The target is the PrpR N-terminal domain-containing protein from a Sinobaca species.

Target sequence: MIVKIGILAPYRGLEHVVLDQAAQIDGIEIEVSVTREVDALRQAALLEERGVDVLVSRGLTAETIKGSVSVPLIEIEVSGFDILRTLLLVKGTKEQARVIGFPSVCSGVSEVSKLLAFSIPYTQVNTTAETERAVQAAWEAGTSLIIGDAVTMSFAEKFGLKGIMITSGKESVAQAIQQARQIGHVLLKKNRKRRPINR

Starting minibinder sequence: MEELKKKFDKKYDEFFKKLKEKLEKERGEELADVLAQNVLSNPSNFDYLVDRFDLSDELIEKFDEISNDEEYKELYKKFKQ

The two are predicted to dock like this:
């Protein structure tokens, strides 16, 4: 029994991690769409039309399609390891840096940066509109390096700011794919029907 | 437009694999992954990463090969993250 998993990746680097991890998991078929947040609803609908059993996404892309899809949606979590790897790109920087992200990301940055013995300011956001305003405010305040998701990077580019993407590593991706496989198996078993035998 | 997207995907995938392999040899698997994802997802900040991590001339040359390709530049503007 093969579970079809559709993955909406907000940036191209995530596609490579997904394909690498999926190759190590039996009983699944993966379709990946590298999708900007503004196109997420349309791409999710296309994946559902192609018969995926489960959708996987992360961050603002996942928030955008939540409630609009008819199949289960599994979210790729941003783990402490994801945050650690990302912060290693900026530890000790001379740039005026700021993290812009969801409350959970900002909380993780606060904890991990303490373990790395440095401090980095952050701004919590929950929506695309809040993200745009936060990037603009950071630019006006003299920030030169922004750390955040793909949506944050798009706004940083508009203002000519340097950006570091918070990326998902193999552990977070593998966990989401396994969860999607498990949920898809349950749903496929529930949807099986014996053909009626007429006498 | 679909032919252009296919060419972009191919060039991107080839460069990503080569970049990641070189970074793995120089920096180890974990840092290579986060660097490769960042370089290819936000290439306008490549100079920061070059300076920050003292990336080798070989890696700089590979990045310049892709980033200076006029066809790639046009495709990147259309399909960037």
């Amino acid at each position: 029994m093969i579970v079809k998993i559709g993955i909406l990746a907000p940036y191209r680097g995530l596609e490579h991690v997904v394909l690498d991890q999926a190759a190590q998991i039996d009983g699944i078929e993966i379709e990946v769409s590298v999708t900007r947040e503004v196109d997420a609803l349309r791409q999710a609908a296309l994946l559902e039309e192609r018969g995926v059993d489960v959708l996987v996404s992360r961050g603002l892309t996942a928030e955008t399609i939540k409630g609009s899809v008819s199949v289960p949606l599994i979210e790729i979590e941003v783990s402490g390891f994801d945050i650690l790897r990302t912060l290693l790109l900026v530890k000790g920087t001379k740039e005026q840096a700021r993290v812009i992200g969801f409350p959970s990301v900002c909380s993780g940055v606060s904890e991990v940066s303490k373990l790395l013995a440095f401090s980095i300011p952050y701004t919590q956001v929950n929506t695309t509109a809040e993200t745009e305003r936060a990037v603009q405010a950071a630019w006006e305040a003299g920030t030169s390096l922004i750390i955040g998701d793909a949506v944050t990077m798009s706004f940083a580019e508009k203002f000519g700011l340097k950006g570091i993407m918070i990326t998902s590593g193999k552990e977070s991706v593998a966990q989401a794919i396994q969860q999607a496989r498990q949920i898809g198996h349950v749903l496929l078993k529930k949807n099986r029907k014996r053909r009626p035998i007429n006498r | 437009m679909e032919e252009l997207k296919k060419k972009f995907d191919k060039k991107y995938d080839e460069f990503f694999k080569k970049l990641k392999e070189k970074l793995e040899k120089e920096r180890g698997e974990e840092l290579a992954d986060v660097l490769a994802q960042n370089v290819l997802s936000n290439p306008s900040n490549f100079d920061y990463l070059v300076d920050r991590f003292d990336l080798s001339d070989e890696l700089i040359e590979k990045f310049d090969e892709i980033s200076n390709d006029e066809e790639y530049k046009e495709l990147y503007k259309k399909f960037k993250q």

All structures and binding effects described here are computed predictions, not experimental measurements.

Problem: The starting design is the first parent, the best design so far against which a variant is judged. What does E30D+V34Y+Y48D+Q81F do to it?

Solution: Predicted binding is about unchanged, and the parent stays. In binder helix 2, Asp30 loses Glu30's salt bridge to target Arg85, while Tyr34 adds hydrogen bonds to target Thr86 and the Met165 backbone. In helix 3, Asp48 trades tyrosine's broad packing and hydrogen bonds for a salt bridge to target Lys162, beside the like-charged Glu95. The binder's last residue shifts from target Tyr11, Arg12 and Val34 to Ala150 and Ser154. Gains and losses may cancel.

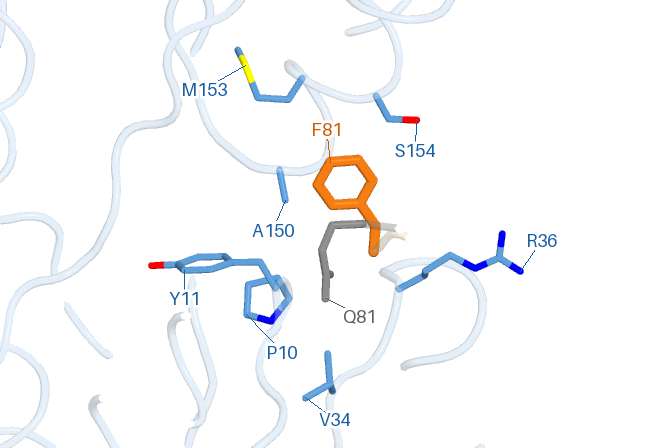
Q81F is shown with the old side chain gray, the new one orange, and target residues including Tyr11, Ala150 and Ser154 blue. Each close-up shows one of several predicted models, with close polar atoms joined by dashes; the discussion ignores those that don't recur across predictions.

Problem: How does D9W+Q37S, in helices 1 and 2, fare?

Solution: It is predicted to diminish binding greatly. In the parent, Asp9 forms a salt bridge with target Arg12, and Gln37 hydrogen-bonds to target Tyr11. The variant cannot be placed reliably, but tryptophan lacks the charge, and serine probably the reach, to keep these links.

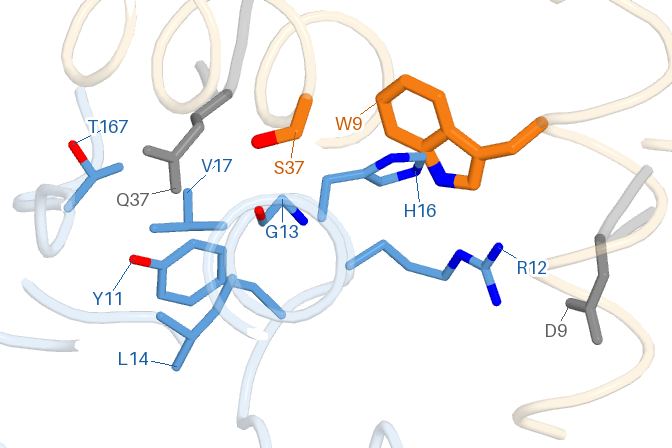
Q37S and D9W are overlaid on the parent's pose near target Tyr11, Arg12 and Thr167.

Problem: What follows from N45F+Y48N in helix 3?

Solution: This variant is a poorer predicted binder. The parent's Asn45 hydrogen-bonds to the target's Gly163 backbone, which a phenylalanine side chain cannot do, and its Tyr48 covers target Leu145 and Ile164. Either loss could contribute, though the new contacts are uncertain.

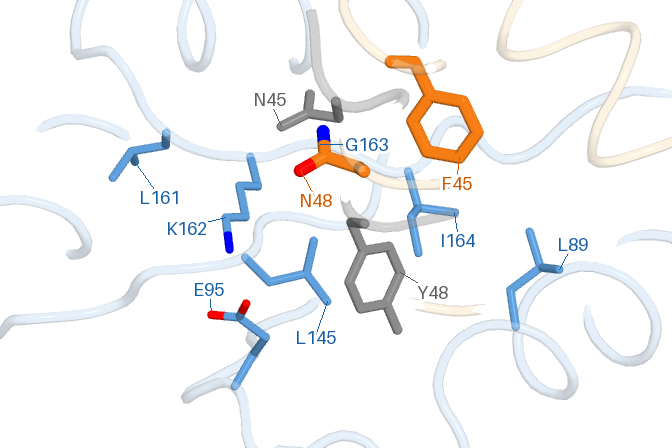
Y48N and N45F appear beside target Leu145, Gly163 and Ile164.

Problem: What is the effect of V34G alone, in helix 2?

Solution: The predicted effect is negative. Binder Val34 rests against target Arg85 and Leu89. No dependable pose emerges with glycine, which presumably removes that packing and may loosen the helix.

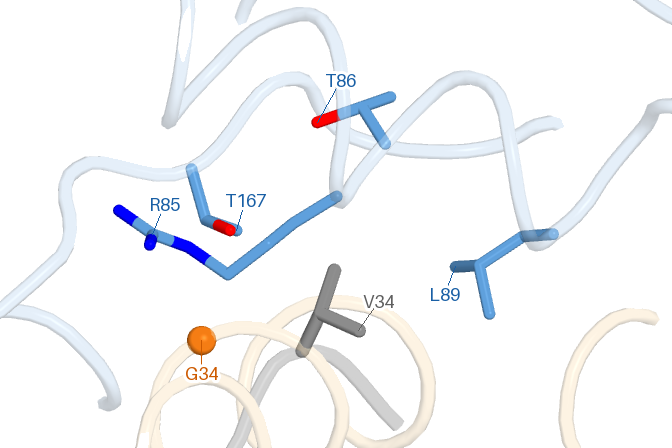
V34G is overlaid on the parent's pose by target Arg85 and Leu89.

Problem: How does Y12F+L49K, in helices 1 and 3, compare with the parent?

Solution: It is expected to reduce affinity. The parent's Tyr12 lies against target Arg12, and its Leu49 against target Ile164. Phenylalanine removes only a hydroxyl, whereas lysine brings charge to a nonpolar contact. Lysine thus seems the more disruptive, but neither is tested alone and the variant's placement is unclear.

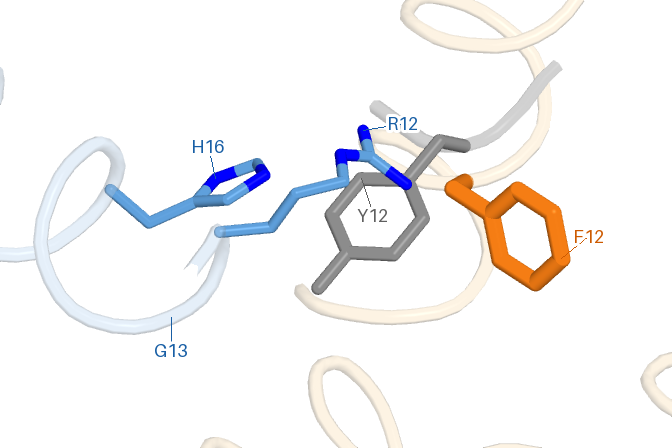
Y12F is drawn with target Arg12, Gly13 and His16.

Problem: What happens with F8E+S41N+R52M+F53W, spread over the first three helices?

Solution: The combination is computed to be unfavorable. Binder Phe8 and Ser41 only graze the target, but Arg52 hydrogen-bonds to the backbone of target Leu89 and Lys91, and binder Phe53 leans on that leucine. Methionine cannot replace those bonds and tryptophan may crowd the site, although there is no trustworthy pose to check.

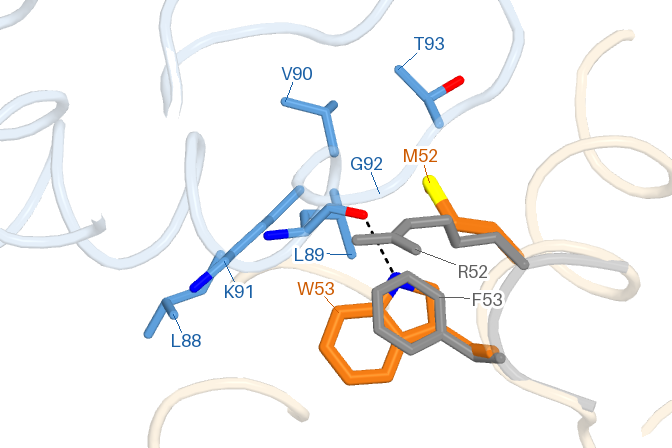
R52M and F53W are shown near target Leu89, Val90 and Lys91.

Problem: What does F16M+E29K+D33G+N45V do across the same helices?

Solution: It is predicted to diminish binding. The binder gives up the ring that meets target His16 and the amide that bonds to target Gly163. Binder Lys29 may also repel target Lys170, and glycine may destabilize helix 2. With the bound arrangement unresolved, these remain possibilities.

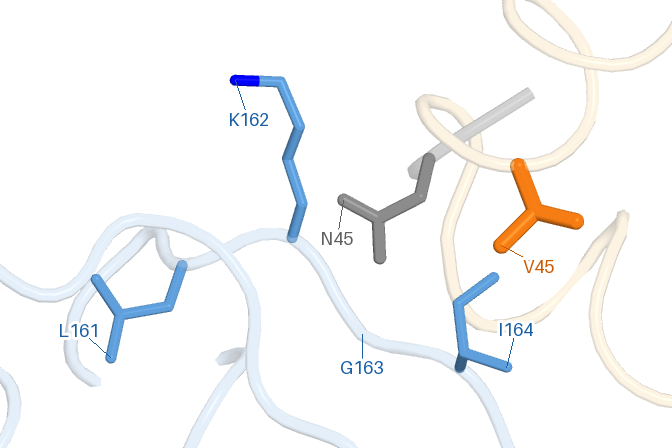
N45V is overlaid on the parent's pose beside target Lys162, Gly163 and Ile164.

Problem: How does Y48N+F53P in helix 3 turn out?

Solution: The result is a poorer predicted binder. Both of the parent's rings engage target Leu89, Tyr48 through a hydrogen bond to its backbone and Phe53 through packing. The new geometry is uncertain, but removing both likely strips away nonpolar contact, and proline tends to break helices.

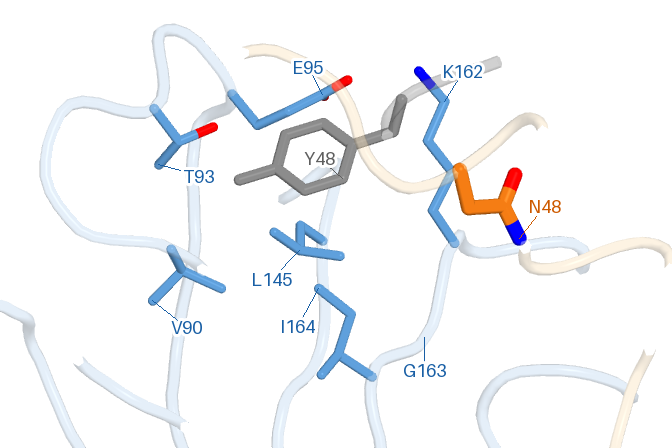
Y48N appears among target Thr93, Glu95, Leu145 and Ile164.

Problem: What is the effect of R52K alone, in helix 3?

Solution: It is predicted to boost binding, and this variant becomes the parent. Binder Arg52 hydrogen-bonds to the backbone of target Leu89 and Lys91. Lysine keeps the Lys91 bond and packs against target Leu89 and Val90, suggesting that its slimmer chain fits this partly nonpolar site. Elsewhere, binder Ser41 gains a hydrogen bond to the target's Gly13 backbone.

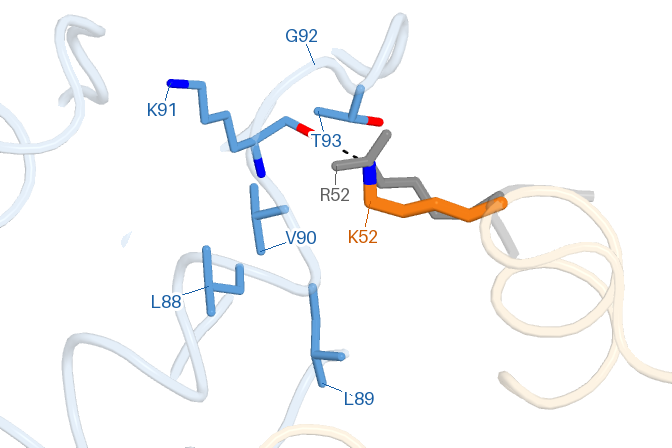
R52K is drawn with target Leu89, Val90 and Lys91.

Problem: How does F16M+E29L+Q37R+K52A, in helices 1 to 3, fare?

Solution: It is expected to reduce affinity sharply. Leucine cannot keep binder Glu29's salt bridge to target Lys170, and alanine removes most of binder Lys52. The parent's Gln37 nestles against target Gly13, Val17 and Thr167, where arginine may be too bulky. Without a credible pose, no single cause stands out.

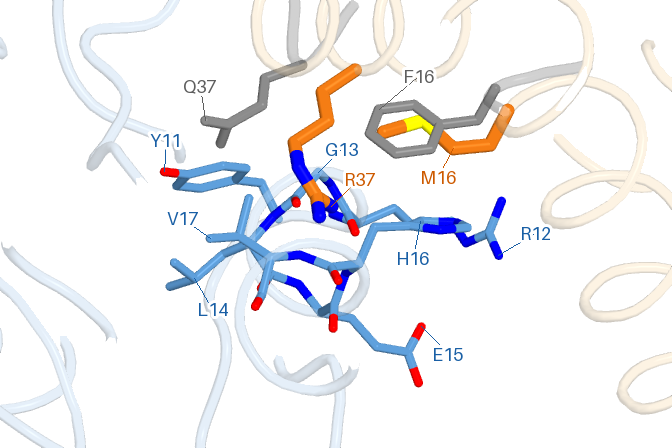
Q37R and F16M are overlaid on the parent's pose near target Gly13, His16 and Val17.

Problem: What does F53E in helix 3 do by itself?

Solution: The predicted effect is strongly negative. Binder Phe53 sits against target Leu89. Glutamate's own contacts cannot be assigned, but a carboxylate prefers water and is probably a poor partner for this hydrophobic side chain.

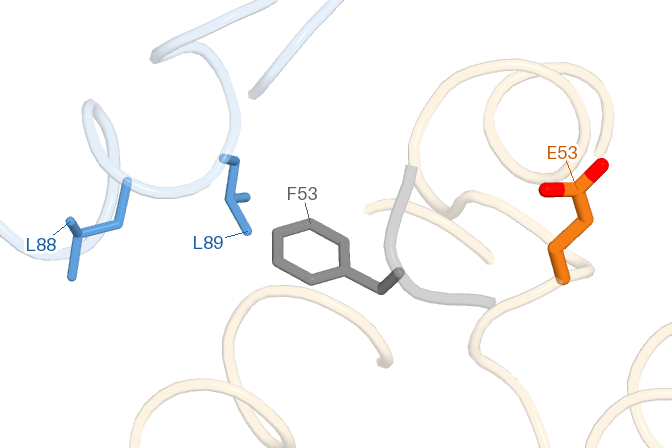
F53E is overlaid on the parent's pose beside target Leu88 and Leu89.

Problem: What follows from Y12L+N45S, in helices 1 and 3?

Solution: The pair is computed to be favorable and is carried forward. Binder Leu12 packs against target Arg12, which the parent's tyrosine only brushes. Binder Asn45's hydrogen bond to target Gly163 gives way to backbone-to-backbone bonds from binder Ser44 and Ser45. A smaller side chain may let the main chain approach this target strand, though either substitution could supply the gain.

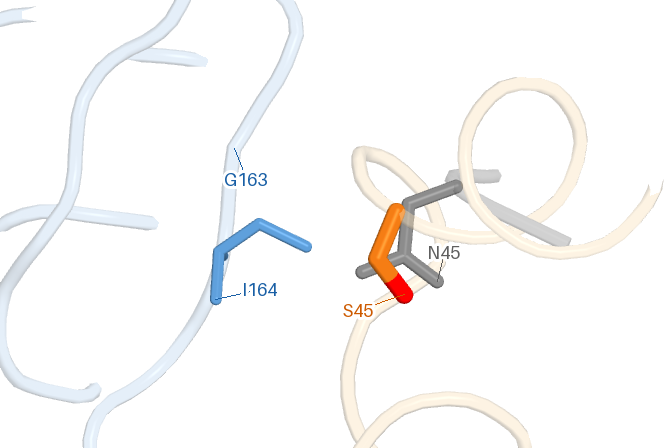
N45S is shown with target Gly163 and Ile164.

Problem: How does F16Y+D33H, in helices 1 and 2, compare?

Solution: It is a better predicted binder and becomes the parent. Binder Tyr16 meets target His16 as phenylalanine does, and binder His33 stays peripheral, so their own contacts do not explain the result. Elsewhere, binder Gln37 gains a hydrogen bond to the target's Gly13 backbone, and binder Lys80 a salt bridge to target Glu157.

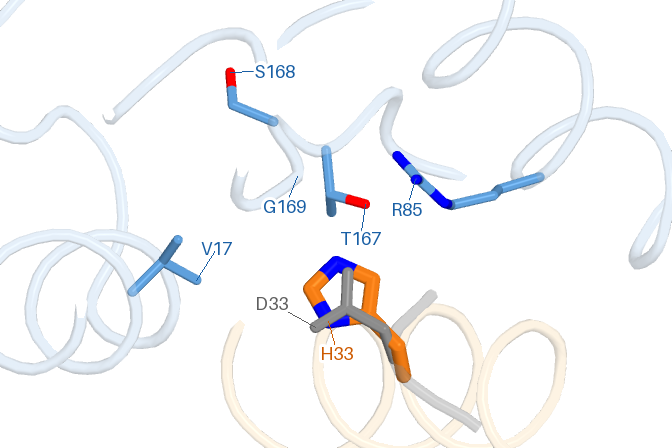
D33H appears near target Val17, Arg85 and Ser168.

Problem: What happens with D9S+E30R+N42K+K52E, spanning three helices and a loop?

Solution: It is computed to be highly unfavorable. The parent's Asp9 and Glu30 form salt bridges with target Arg12 and Arg85, and its loop residue Asn42 contacts target Met153 and Met165. The variant has no reliable placement, but neither bridge can survive, and binder Arg30 would likely repel target Arg85.

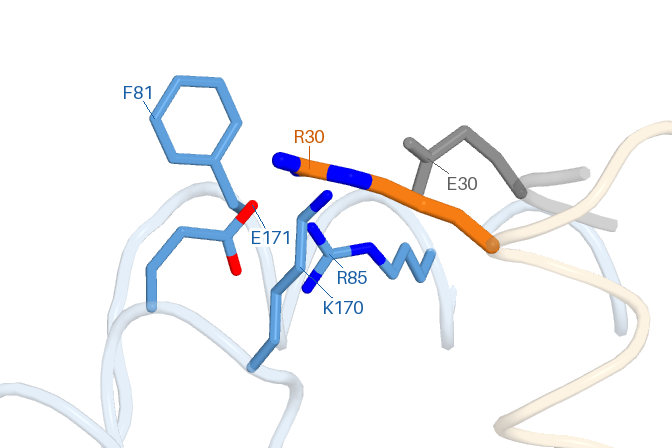
E30R is overlaid on the parent's pose by target Arg85, Lys170 and Glu171.

Problem: What does H33D+L40I+F63Y+Q81I do in helices 2 and 4 and at the C-terminus?

Solution: It is expected to enhance affinity, and all four substitutions are kept. Binder Ile81 packs against target Val34, a plausible hydrophobic gain over a glutamine that makes little contact. Binder Ile40 retains leucine's contact with target Arg12, while binder Tyr63 has no steady partner. Binder Gln37 now hydrogen-bonds to target Tyr11 and the Ser168 backbone instead of Gly13. The return to Asp33 suggests that histidine is dispensable there.

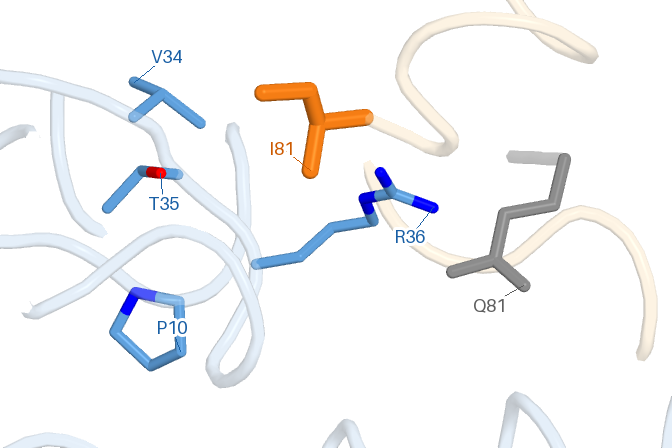
Q81I is drawn near target Val34 and Arg36, with the earlier binder overlaid on the variant's pose.

Problem: How does Y16R+N38S, in helices 1 and 2, fare?

Solution: It is a far poorer predicted binder. The parent's Tyr16 lies against target His16, and its Asn38 both packs against target Met165 and hydrogen-bonds to that residue's backbone. The new contacts are undetermined, but serine may fall short of the strand, and arginine may suit histidine less than a ring does.

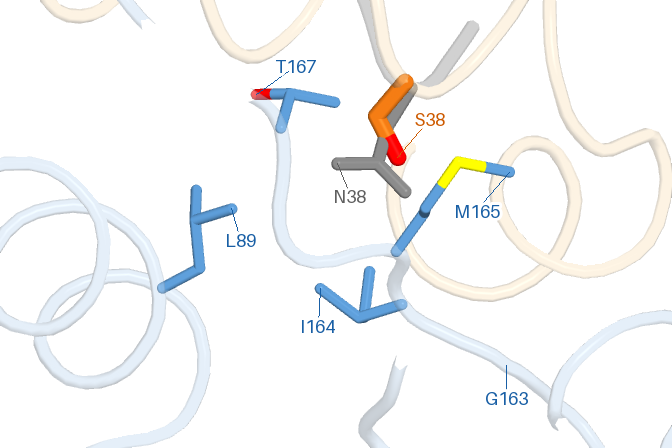
N38S is shown beside target Ile164, Met165 and Thr167.

The best design overall carries Y12L+F16Y+L40I+N45S+R52K+F63Y+Q81I. It is a far better predicted binder than the start, with a confidently modelled interface.

Final sequence: MEELKKKFDKKLDEFYKKLKEKLEKERGEELADVLAQNVISNPSSFDYLVDKFDLSDELIEKYDEISNDEEYKELYKKFKI

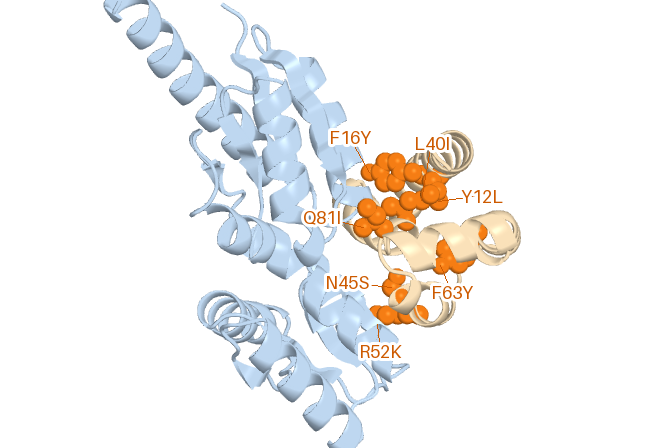
The final complex shows the target in pale blue, the binder in pale orange, and side chains that differ from the start as orange spheres.

The predictions favor nonpolar cover for target Leu89 and Ile164, supplied by binder Val34, Leu35, Tyr48, Leu49 and Phe53. Single substitutions give the clearest advice: prefer lysine to arginine at 52, and avoid glycine at 34 and glutamate at 53. Tyr48 makes broad contacts, although one combination tolerates aspartate there.

The remaining preferences rest on grouped substitutions and are less certain. The models favor acids at binder positions 9 and 30, facing target Arg12 and Arg85, and an aromatic ring at 16 against target His16. They also favor the hydrogen-bonding amides of binder Gln37, Asn38 and Asn42, a small serine at 45 beside the target strand, and aliphatic side chains at 12 and 81. Combinations that remove both salt bridges or replace the amide at 37 or 38 with serine are predicted to diminish binding greatly.